The target is a biglycan-like protein from Saccostrea cucullata, possibly a single domain of it.

Target sequence: MNWTLWALAFCAFLFDSMIEACTPCTCRRSVECSGQYADCRQESLTEVPSTLPIDTCFLNLYSNEFTTIENTTFSGLSNLEDLFLDGNRITTIEDNAFSGVTKLKTL

Starting antibody Fv, with each chain numbered sequentially: VH: QVQLVQSGAEVKKPGESLKISCKGSGYTFTNYFIGWVRQKPGKGLEWVGIIDPNNGFIRYSPSFQGLVTFSADKSSSTAYLQWSSLQASDTAIYYCARKIYRKGEDRMDVWGQGTTVTVSS VL: QSVLTQPPSASGTPGQRVTISCSGGSSNIVDEAVNWYQQLPATAPKLLIYNDNKRPSGVSDRFSGSKSGTSASLAISGLQSVDEADYFCAAESFFKFRTLFGGGTKLTVL

Co-folded model of the target and the binder:
């Protein structure tokens, strides 16, 4: 790889540092909340990815394949303020499914 | 070819109801949102809201909450915008647009030709 | 405030480069995707730019978009008389499902 190609690759890396990958989702730092946006739309998910940042404050799970929300589904996401679950196949929400997400404002 | 075709112009009186349509063709209707956009005479674009025809999810602009109703019919690939009681201030062109709602792709990429609604006493 | 501010008008001569600004805030321009729409006289809007700087298939490379801080810009290089139109920026919220339009800029080609 010559210096020109390496310089282009390095610049692309610096530009992408504003968008953090949290595969299969896409994450970025939020200015609205103290944490990150996680965009997990349409990833055929049945569970929350373990790759999500612990400071995730906005989580979009629109149009995935969730069927049950268990009391462990969102464990560890204590900064979560907004969560979208529309377009899933949810038939069951366990008691205390949201007890660990005390900052949750919208659902 | 992807196309949205809207119903024809309407002339109405205040207090009357109205339902206008937006028919999609050339694509899988349930895979995309339909957005509604208002443009008053000589004015800019105003977001009215969106509907997901696949599951019936709807979001209205706060300015239109309670003033309009969206619906969609999967079997006819048609979305609808409806008023129960028109006012003179509803006079505008109403556009429907196909909205791509996917990571990194959010956009209204295909627009209908618009339906002119005139409300006058 | 949930307002995107554009200059009400802009002008240029054929062959020039013209920029149209779109000013917002941290909760729209910074966090959200910026799109640009062209509306030719008496026609429906047409998508020019999405996700800040991407062009759909069929849009001339004379059109480019950029975003910096709380501001976004549309640039039109090699200005042509057919570019005379209204131009709207929009902020697309994947999280709020909302589209927020700017007030529009009327571009005159002198």
């Amino acid at each position: 790889m010559n210096w020109t190609l390496w310089a282009l690759a390095f610049c692309a890396f610096l530009f992408d540092s504003m968008i953090e990958a949290c595969t299969p989702c896409t994450c970025r730092r939020s200015v609205e909340c103290s944490g990150q946006y996680a965009d997990c739309r349409q990833e055929s998910l049945t569970e929350v990815p373990s790759t999500l940042p612990i400071d995730t404050c906005f989580l979009n799970l629109y149009s995935n394949e969730f069927t049950t929300i268990e009391n462990t589904t969102f464990s560890g996401l204590s900064n979560l303020e907004d969560l979208f679950l529309d377009g899933n196949r949810i038939t069951t929400i366990e008691d205390n499914a949201f007890s660990g997400v005390t900052k949750l404002k919208t659902l | 070819q992807v196309q949205l075709v809207q119903s024809g112009a309407e002339v109405k009186k205040p207090g009357e109801s109205l339902k206008i349509s937006c028919k999609g063709s050339g694509y899988t209707f349930t895979n995309y949102f339909i957005g509604w956009v208002r443009q008053k005479p000589g004015k800019g674009l105003e977001w009215v809201g969106i509907i997901d025809p696949n599951n019936g999810f709807i979001r209205y602009s706060p300015s239109f909450q309670g003033l309009v109703t969206f619906s969609a019919d999967k079997s006819s690939s048609t979305a609808y915008l409806q008023w129960s009681s028109l006012q003179a201030s509803d006079t505008a062109i109403y556009y429907c647009a196909r909205k791509i709602y996917r990571k990194g792709e959010d956009r209204m990429d295909v627009w209908g030709q618009g339906t002119t609604v005139t409300v006058s006493s | 405030q949930s307002v995107l501010t554009q200059p009400p008008s802009a002008s240029g001569t054929p062959g020039q480069r013209v920029t149209i600004s779109c000013s917002g805030g941290s909760s729209n321009i910074v966090d959200e995707a910026v799109n640009w729409y062209q509306q030719l006289p008496a026609t429906a809007p047409k998508l020019l730019i999405y996700n800040d700087n991407k062009r759909p298939s069929g849009v001339s490379d004379r059109f480019s978009g950029s975003k910096s801080g709380t501001s976004a810009s549309l640039a039109i290089s090699g200005l042509q008389s057919v570019d005379e139109a209204d131009y709207f920026c929009a902020a697309e919220s994947f999280f709020k499902f909302r589209t927020l339009f700017g007030g529009g800029t009327k571009l005159t080609v002198l």

All structures and binding outcomes here are computational predictions, not experimental measurements.

Q: Round 1 makes heavy K103->N and D106->E with light F94->I and F95->V. Heavy K103 and D106 form salt bridges to target E43 and R41, while light F94 lies against target Y37, D39, R41 and N60, and F95 against F58, D82 and F84. How does the variant fare?

A: It is strongly disfavored by the calculation, so the starting antibody remains the working design. No reliable bound arrangement emerges. Altering charged anchors while shrinking aromatic side chains may remove too much at once.

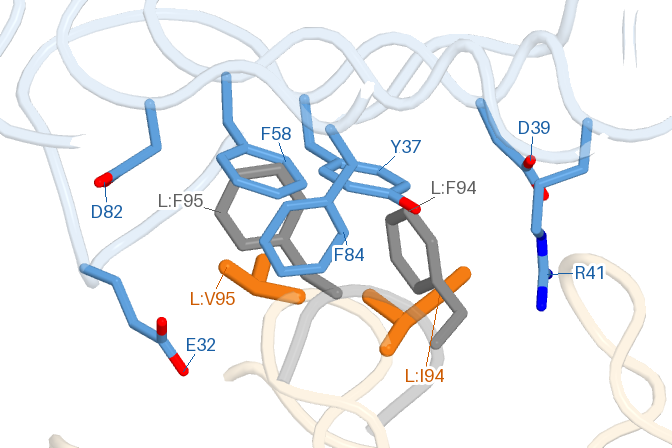
Light F94->I and F95->V near target Y37, R41, F58 and F84, with old side chains gray, new ones orange and target residues blue. These views use one predicted model apiece and draw its polar contacts as dashes; some don't hold up in repeat predictions, and the text doesn't count them.

Q: Round 2 tries light E32->N and F94->P. Light E32 has no lasting target contact, while F94 spans target Y37, D39, R41 and N60. What happens?

A: The pair ranks higher and becomes the working design. Light P94 rests against target R41, N32 stays out of contact, and light D31 gains hydrogen bonds to target S30 and the E32 backbone. Proline may stiffen CDR-L3, or removing an acid may help the neighboring D31 settle.

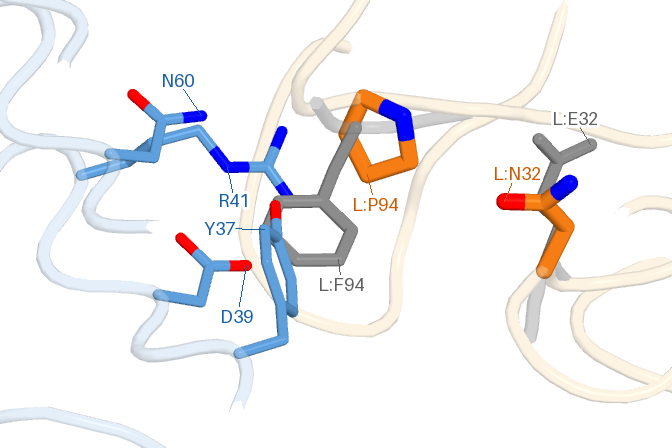
Light F94->P and E32->N with target Y37, D39, R41 and N60.

Q: Round 3 brings heavy F33->L and light F97->L. Both rings touch target Y62, and the light one also reaches target F84. How do leucines compare?

A: This is a better predicted binder, and both are carried forward. Light L97 keeps target F84, but heavy L33 has no steady partner and light P94 leaves target R41. The contacts do not explain the gain.

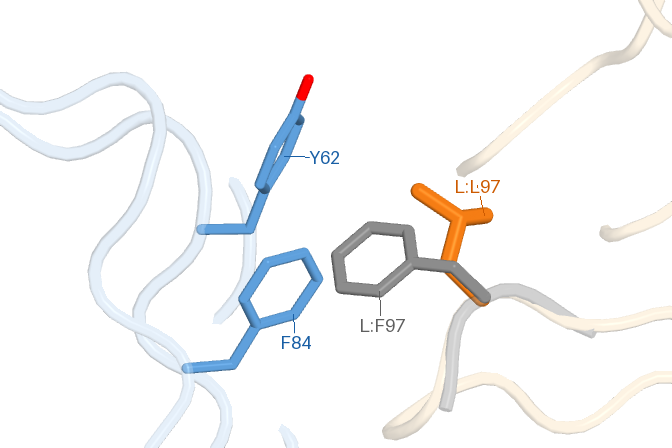
Light F97->L beside target Y62 and F84.

Q: Round 4 combines heavy R59->N and K103->V. R59 only grazes target F84, whereas K103 lies along target D39 and R41, hydrogen-bonds to the P24 backbone and pairs with E43. What is the result?

A: The ranking is essentially unchanged, and neither substitution is kept. Heavy V103 still touches target D39 and R41 without the polar bonds, and heavy N59 touches nothing steadily. Light K96 trades its salt bridge to target E32 for contacts with F84 and the L107 backbone. The lysine's charge at heavy 103 appears dispensable in this setting.

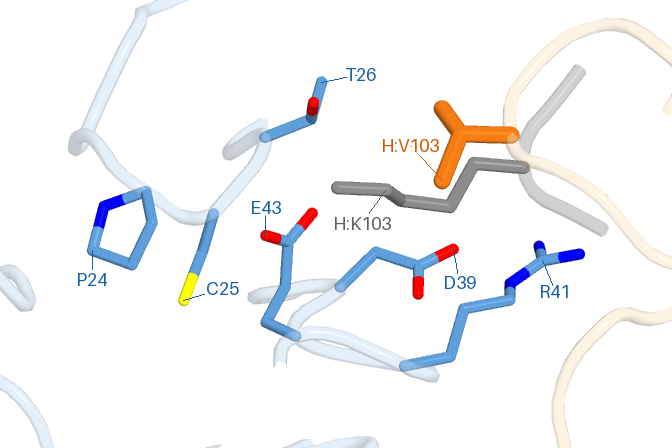
Heavy K103->V near target P24, D39, R41 and E43.

Q: Round 5 makes heavy N54->K and K103->R with light S93->I and F95->R. Heavy N54 and light S93 lack steady contacts. Heavy K103 pairs with target E43, and light F95 covers a patch including target Y37, F58, D82 and F84. Where does this rank?

A: It ranks higher, and all four enter the working design. Heavy R103 keeps the E43 salt bridge, adds packing on target T26 and hydrogen-bonds to the P24 and D39 backbones. Light R95 bridges to target E32 and D82 while lying against Y37 and F58. Heavy K54 and light I93 make no steady contact. Arginine's long stem and broad charged tip plausibly suit both acidic sites, though no substitution is tested alone.

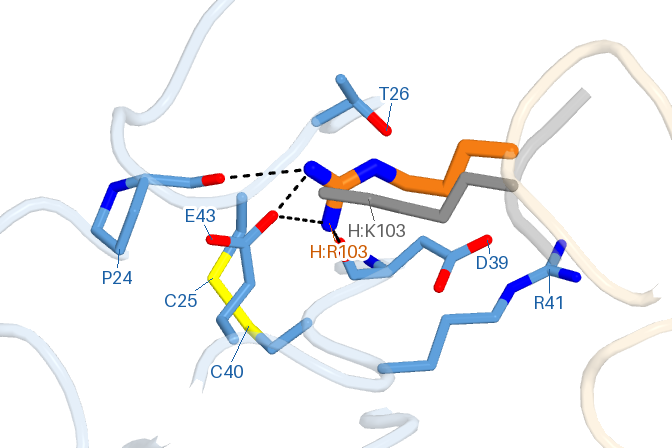
Heavy K103->R among target P24, T26, D39, R41 and E43.

Q: Round 6 tests heavy N31->D and R107->K, neither in steady contact with the target. Does it matter?

A: The pair is computed to be unfavorable and is dropped. The new residues also stay out of contact, leaving the decline unexplained. Added negative charge or altered loop support could be involved.

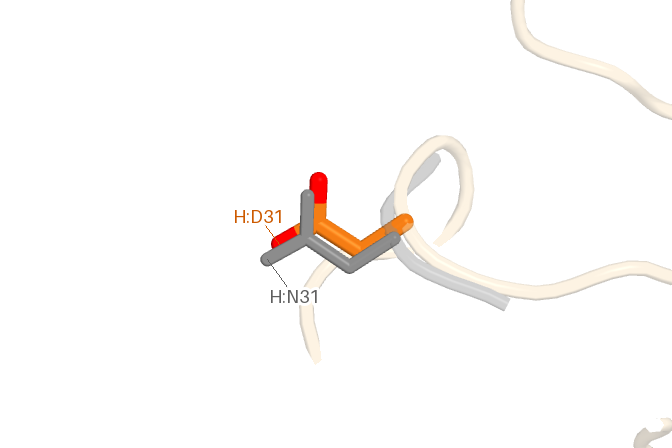
Heavy N31->D, with no target residue close enough to draw.

Q: Round 7 introduces heavy Y101->M, R102->Y and D106->W with light R95->W. Heavy Y101 touches target R41 and Y62 and hydrogen-bonds to N60, R102 brushes R41 and Q42, and D106 pairs with R41. Light R95 bridges to target E32 and D82. What follows?

A: The variant ranks far lower and is discarded, with no dependable placement on the target. Tryptophan cannot form the salt bridges of either residue it replaces, and its bulk may add crowding.

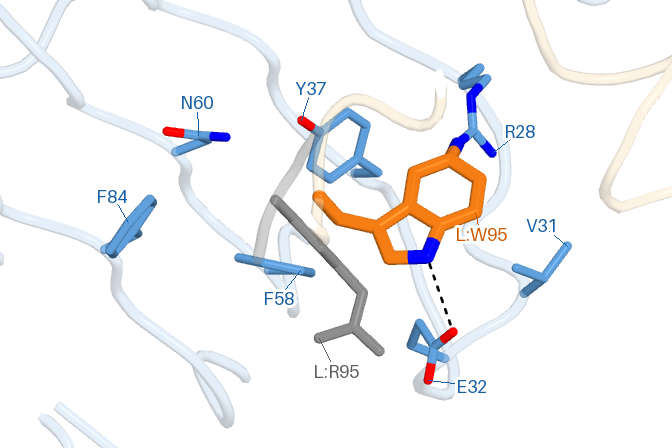
Light R95->W near target E32, Y37, F58 and F84.

Q: Round 8 makes heavy F57->H and R103->D with light V30->I and K96->H. Heavy F57 contacts target Y62, F84 and D86, and R103 pairs with target E43. Light V30 touches target V31, and K96 pairs with target D82. How does the set do?

A: It is a much poorer predicted binder and is not kept. Heavy D103 puts negative charge beside target E43, a likely source of repulsion. Heavy H57 loses target F84 and light H96 loses the salt bridge, while light I30 keeps target V31. Hydrogen bonds to target N60 also disappear.

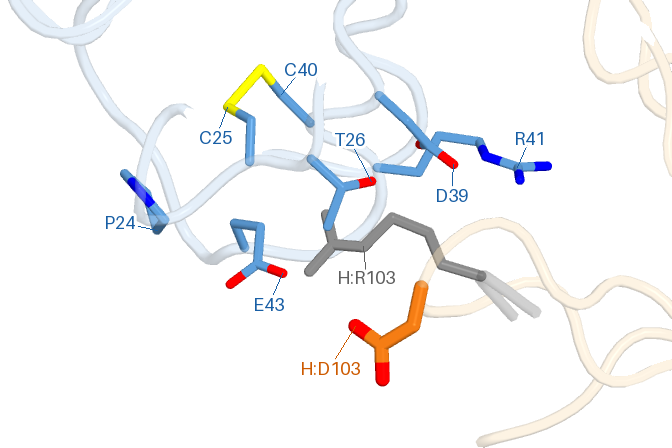
Heavy R103->D near target P24, T26, D39 and E43.

Q: Round 9 pairs heavy Y101->M with R103->F. The tyrosine hydrogen-bonds to target N60, and the arginine binds target E43 and nearby backbone. What does the calculation say?

A: It strongly disfavors the pair, so the working design stands. Heavy M101 packs against target R41, Q42 and Y62 without the N60 bond, and F103 touches only target E43. Nonpolar packing seems a poor replacement for these combined polar interactions.

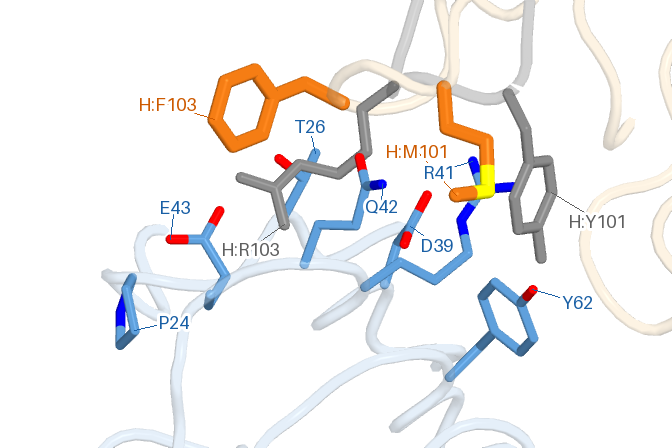
Heavy R103->F and Y101->M with target D39, R41, E43 and Y62.

Q: Round 10 tries heavy I100->V with light A33->P, I93->D and R95->F. Only light R95 has steady contacts, pairing with target E32 and D82 and touching Y37 and F58. What is the outcome?

A: The variant ranks lower and is set aside. Light F95 regains its broad patch, including target F58, L59 and F84, but has no salt bridges. Charge pairing may be worth more here than coverage, although the other substitutions, still out of contact, could disturb the loops.

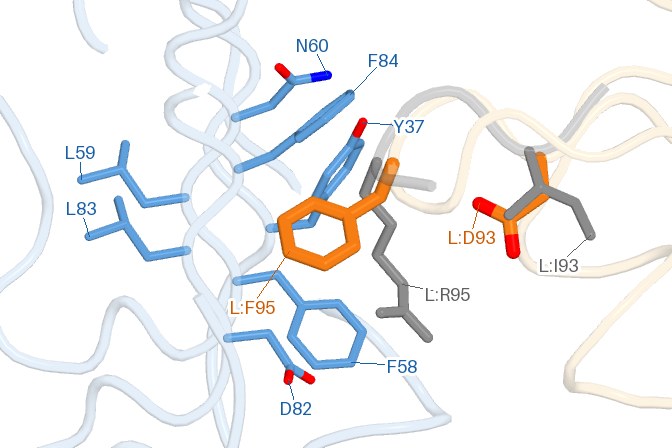
Light R95->F and I93->D with target Y37, F58, D82 and F84.

Q: Round 11 makes heavy D106->Y and light S27->K. The aspartate pairs with target R41, and the serine touches target E32. How does this compare?

A: It is computed to be highly unfavorable and is dropped. The model finds no convincing complex. Lysine might be expected to suit target E32, so suspicion falls on losing the R41 salt bridge.

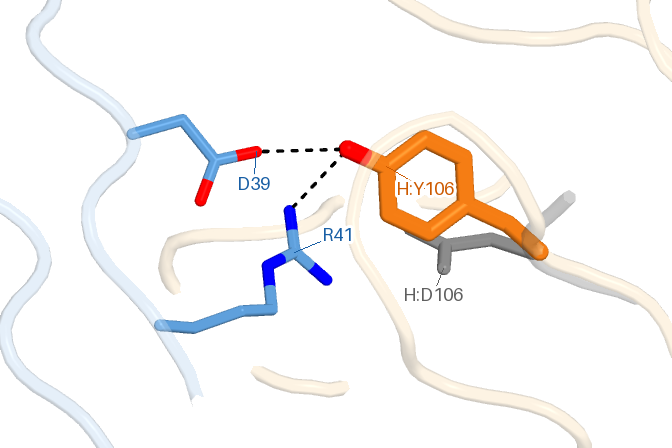
Heavy D106->Y near target D39 and R41.

Q: Round 12 tests heavy Y101->L and light R95->L. Heavy Y101 meets target R41, N60 and Y62, while light R95 bridges to target E32 and D82. What happens?

A: The result is a poorer predicted binder, and neither is retained. Heavy L101 keeps only target Y62, and light L95 packs against target F58, D82 and F84. Heavy R103 gains a salt bridge to target D39, apparently too little to offset the polar bonds that leucine cannot make.

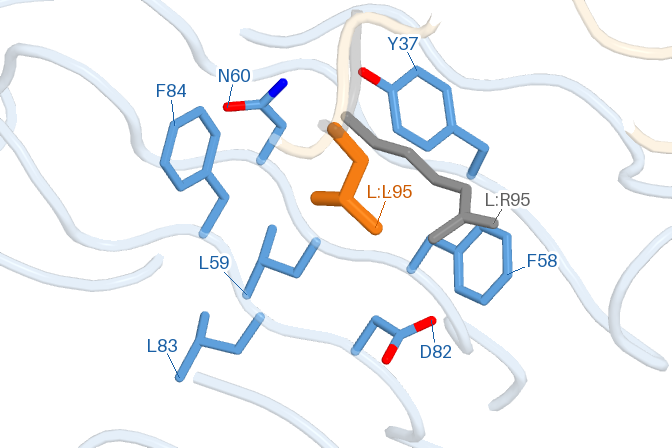
Light R95->L near target Y37, F58, D82 and F84.

Q: Round 13 combines heavy F57->A, Y101->M and D106->V with light L97->I. Heavy F57, heavy Y101 and light L97 all touch target Y62, and heavy D106 pairs with target R41. How does it rank?

A: It ranks far lower and is discarded, since no trustworthy binding mode is found. Thinning the packing around target Y62 while removing the partner of R41 probably weakens neighboring anchors together.

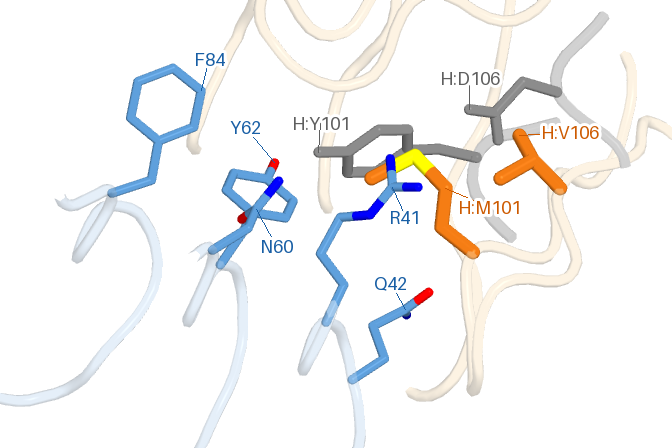
Heavy Y101->M and D106->V with target R41, Q42, N60 and Y62.

Q: Round 14 makes light P56->A and R98->I, both without lasting target contact. What is the effect?

A: The calculation has no clear preference, and the working design stays. Neither new residue engages the target, which fits the neutral result.

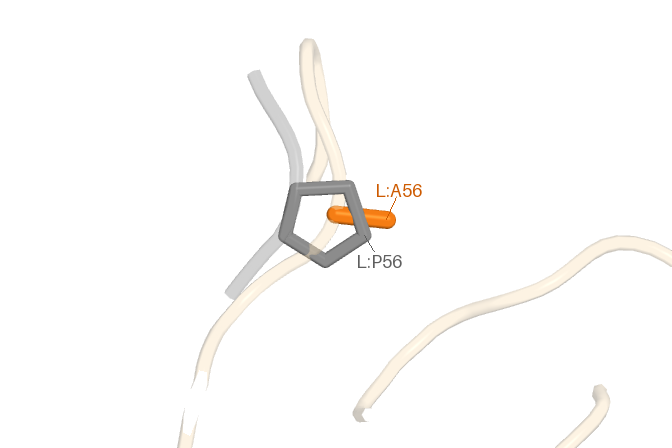
Light P56->A, with no target residue near enough to show.

Q: Round 15 tries light R95->I and L97->F. R95 pairs with target E32 and D82, and L97 now touches target Y62 and F84. How do they fare?

A: The pair is heavily disfavored by the calculation and is not kept. Light I95 retains target Y37 and F58 but loses its charge pairing. Light F97 touches the same residues as leucine, while heavy F57 loses target F84. The missing salt bridges and crowding by the larger ring may both contribute.

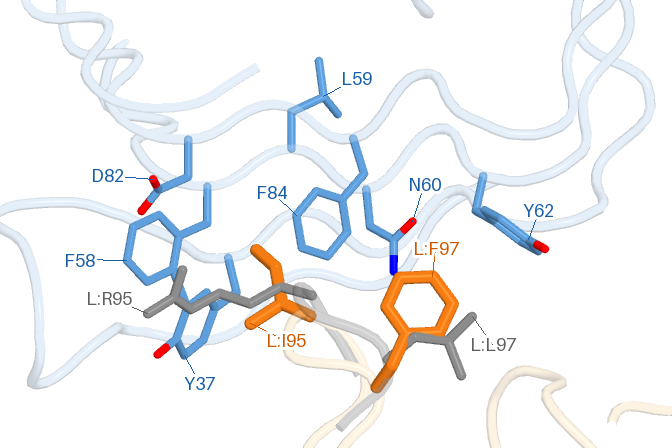
Light R95->I and L97->F with target Y37, F58, Y62, D82 and F84.

Q: Round 16 makes heavy F57->T and Y101->I with light D31->L and R95->M. Both heavy rings lie against target Y62. Light D31 pairs with target R28 and hydrogen-bonds to S30 and the V31 backbone, and light R95 pairs with target E32 and D82. What results?

A: This is a far poorer predicted binder and is dropped. Heavy T57 keeps only target Y62, and heavy I101 lacks the bond to target N60. Light L31 and M95 still pack against the target but form no salt bridges. Losses across both chains probably add up.

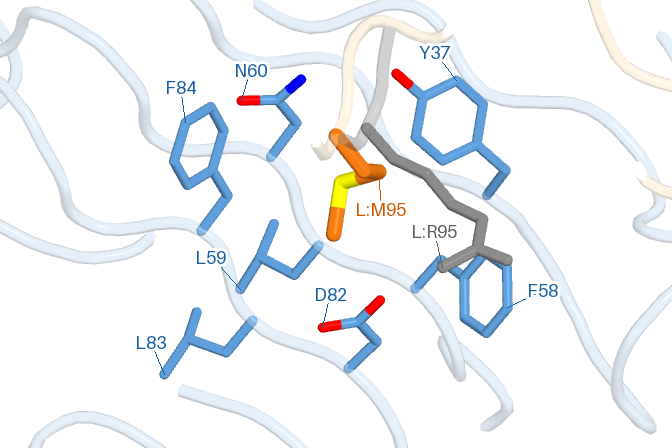
Light R95->M near target Y37, N60, D82 and F84.

The best design overall comes from round 5. It carries heavy F33->L, N54->K and K103->R with light E32->N, S93->I, F94->P, F95->R and F97->L. It ranks far higher than the start, and its interface is predicted with confidence.

Final sequence: VH: QVQLVQSGAEVKKPGESLKISCKGSGYTFTNYLIGWVRQKPGKGLEWVGIIDPKNGFIRYSPSFQGLVTFSADKSSSTAYLQWSSLQASDTAIYYCARKIYRRGEDRMDVWGQGTTVTVSS VL: QSVLTQPPSASGTPGQRVTISCSGGSSNIVDNAVNWYQQLPATAPKLLIYNDNKRPSGVSDRFSGSKSGTSASLAISGLQSVDEADYFCAAEIPRKLRTLFGGGTKLTVL

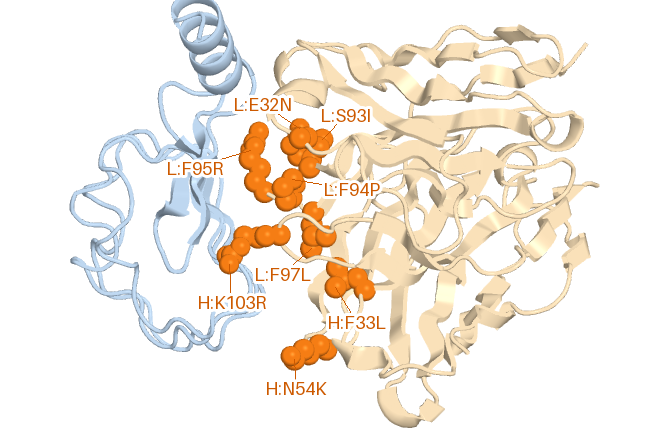
The whole final complex, with the target pale blue, the binder pale orange and side chains that differ from the start as orange spheres.

For this target, the predictions favor matched charges around an aromatic patch, though every round changes several residues, so individual roles are inferred. Arginine suits heavy 103, reaching target E43 and nearby backbone, and light 95, reaching target E32 and D82. Aspartate at heavy 106 pairs with target R41, and every variant replacing it, even with glutamate, loses a reliable bound arrangement. Light D31 and K96 add salt bridges to target R28 and D82.

Around target Y62 and F84, the favored design keeps phenylalanine at heavy 57 and leucine at light 97, with heavy D52 and N55 hydrogen-bonding to Y62. Tyrosine at heavy 101 both packs there and bonds to target N60. Proline fits light 94, touching target Y37 and bonding to N60 through its backbone.

The calculations argue against an acid beside target E43, against nonpolar replacements for heavy Y101, heavy D106 or light R95, and against assuming that residues outside the interface can always be changed freely.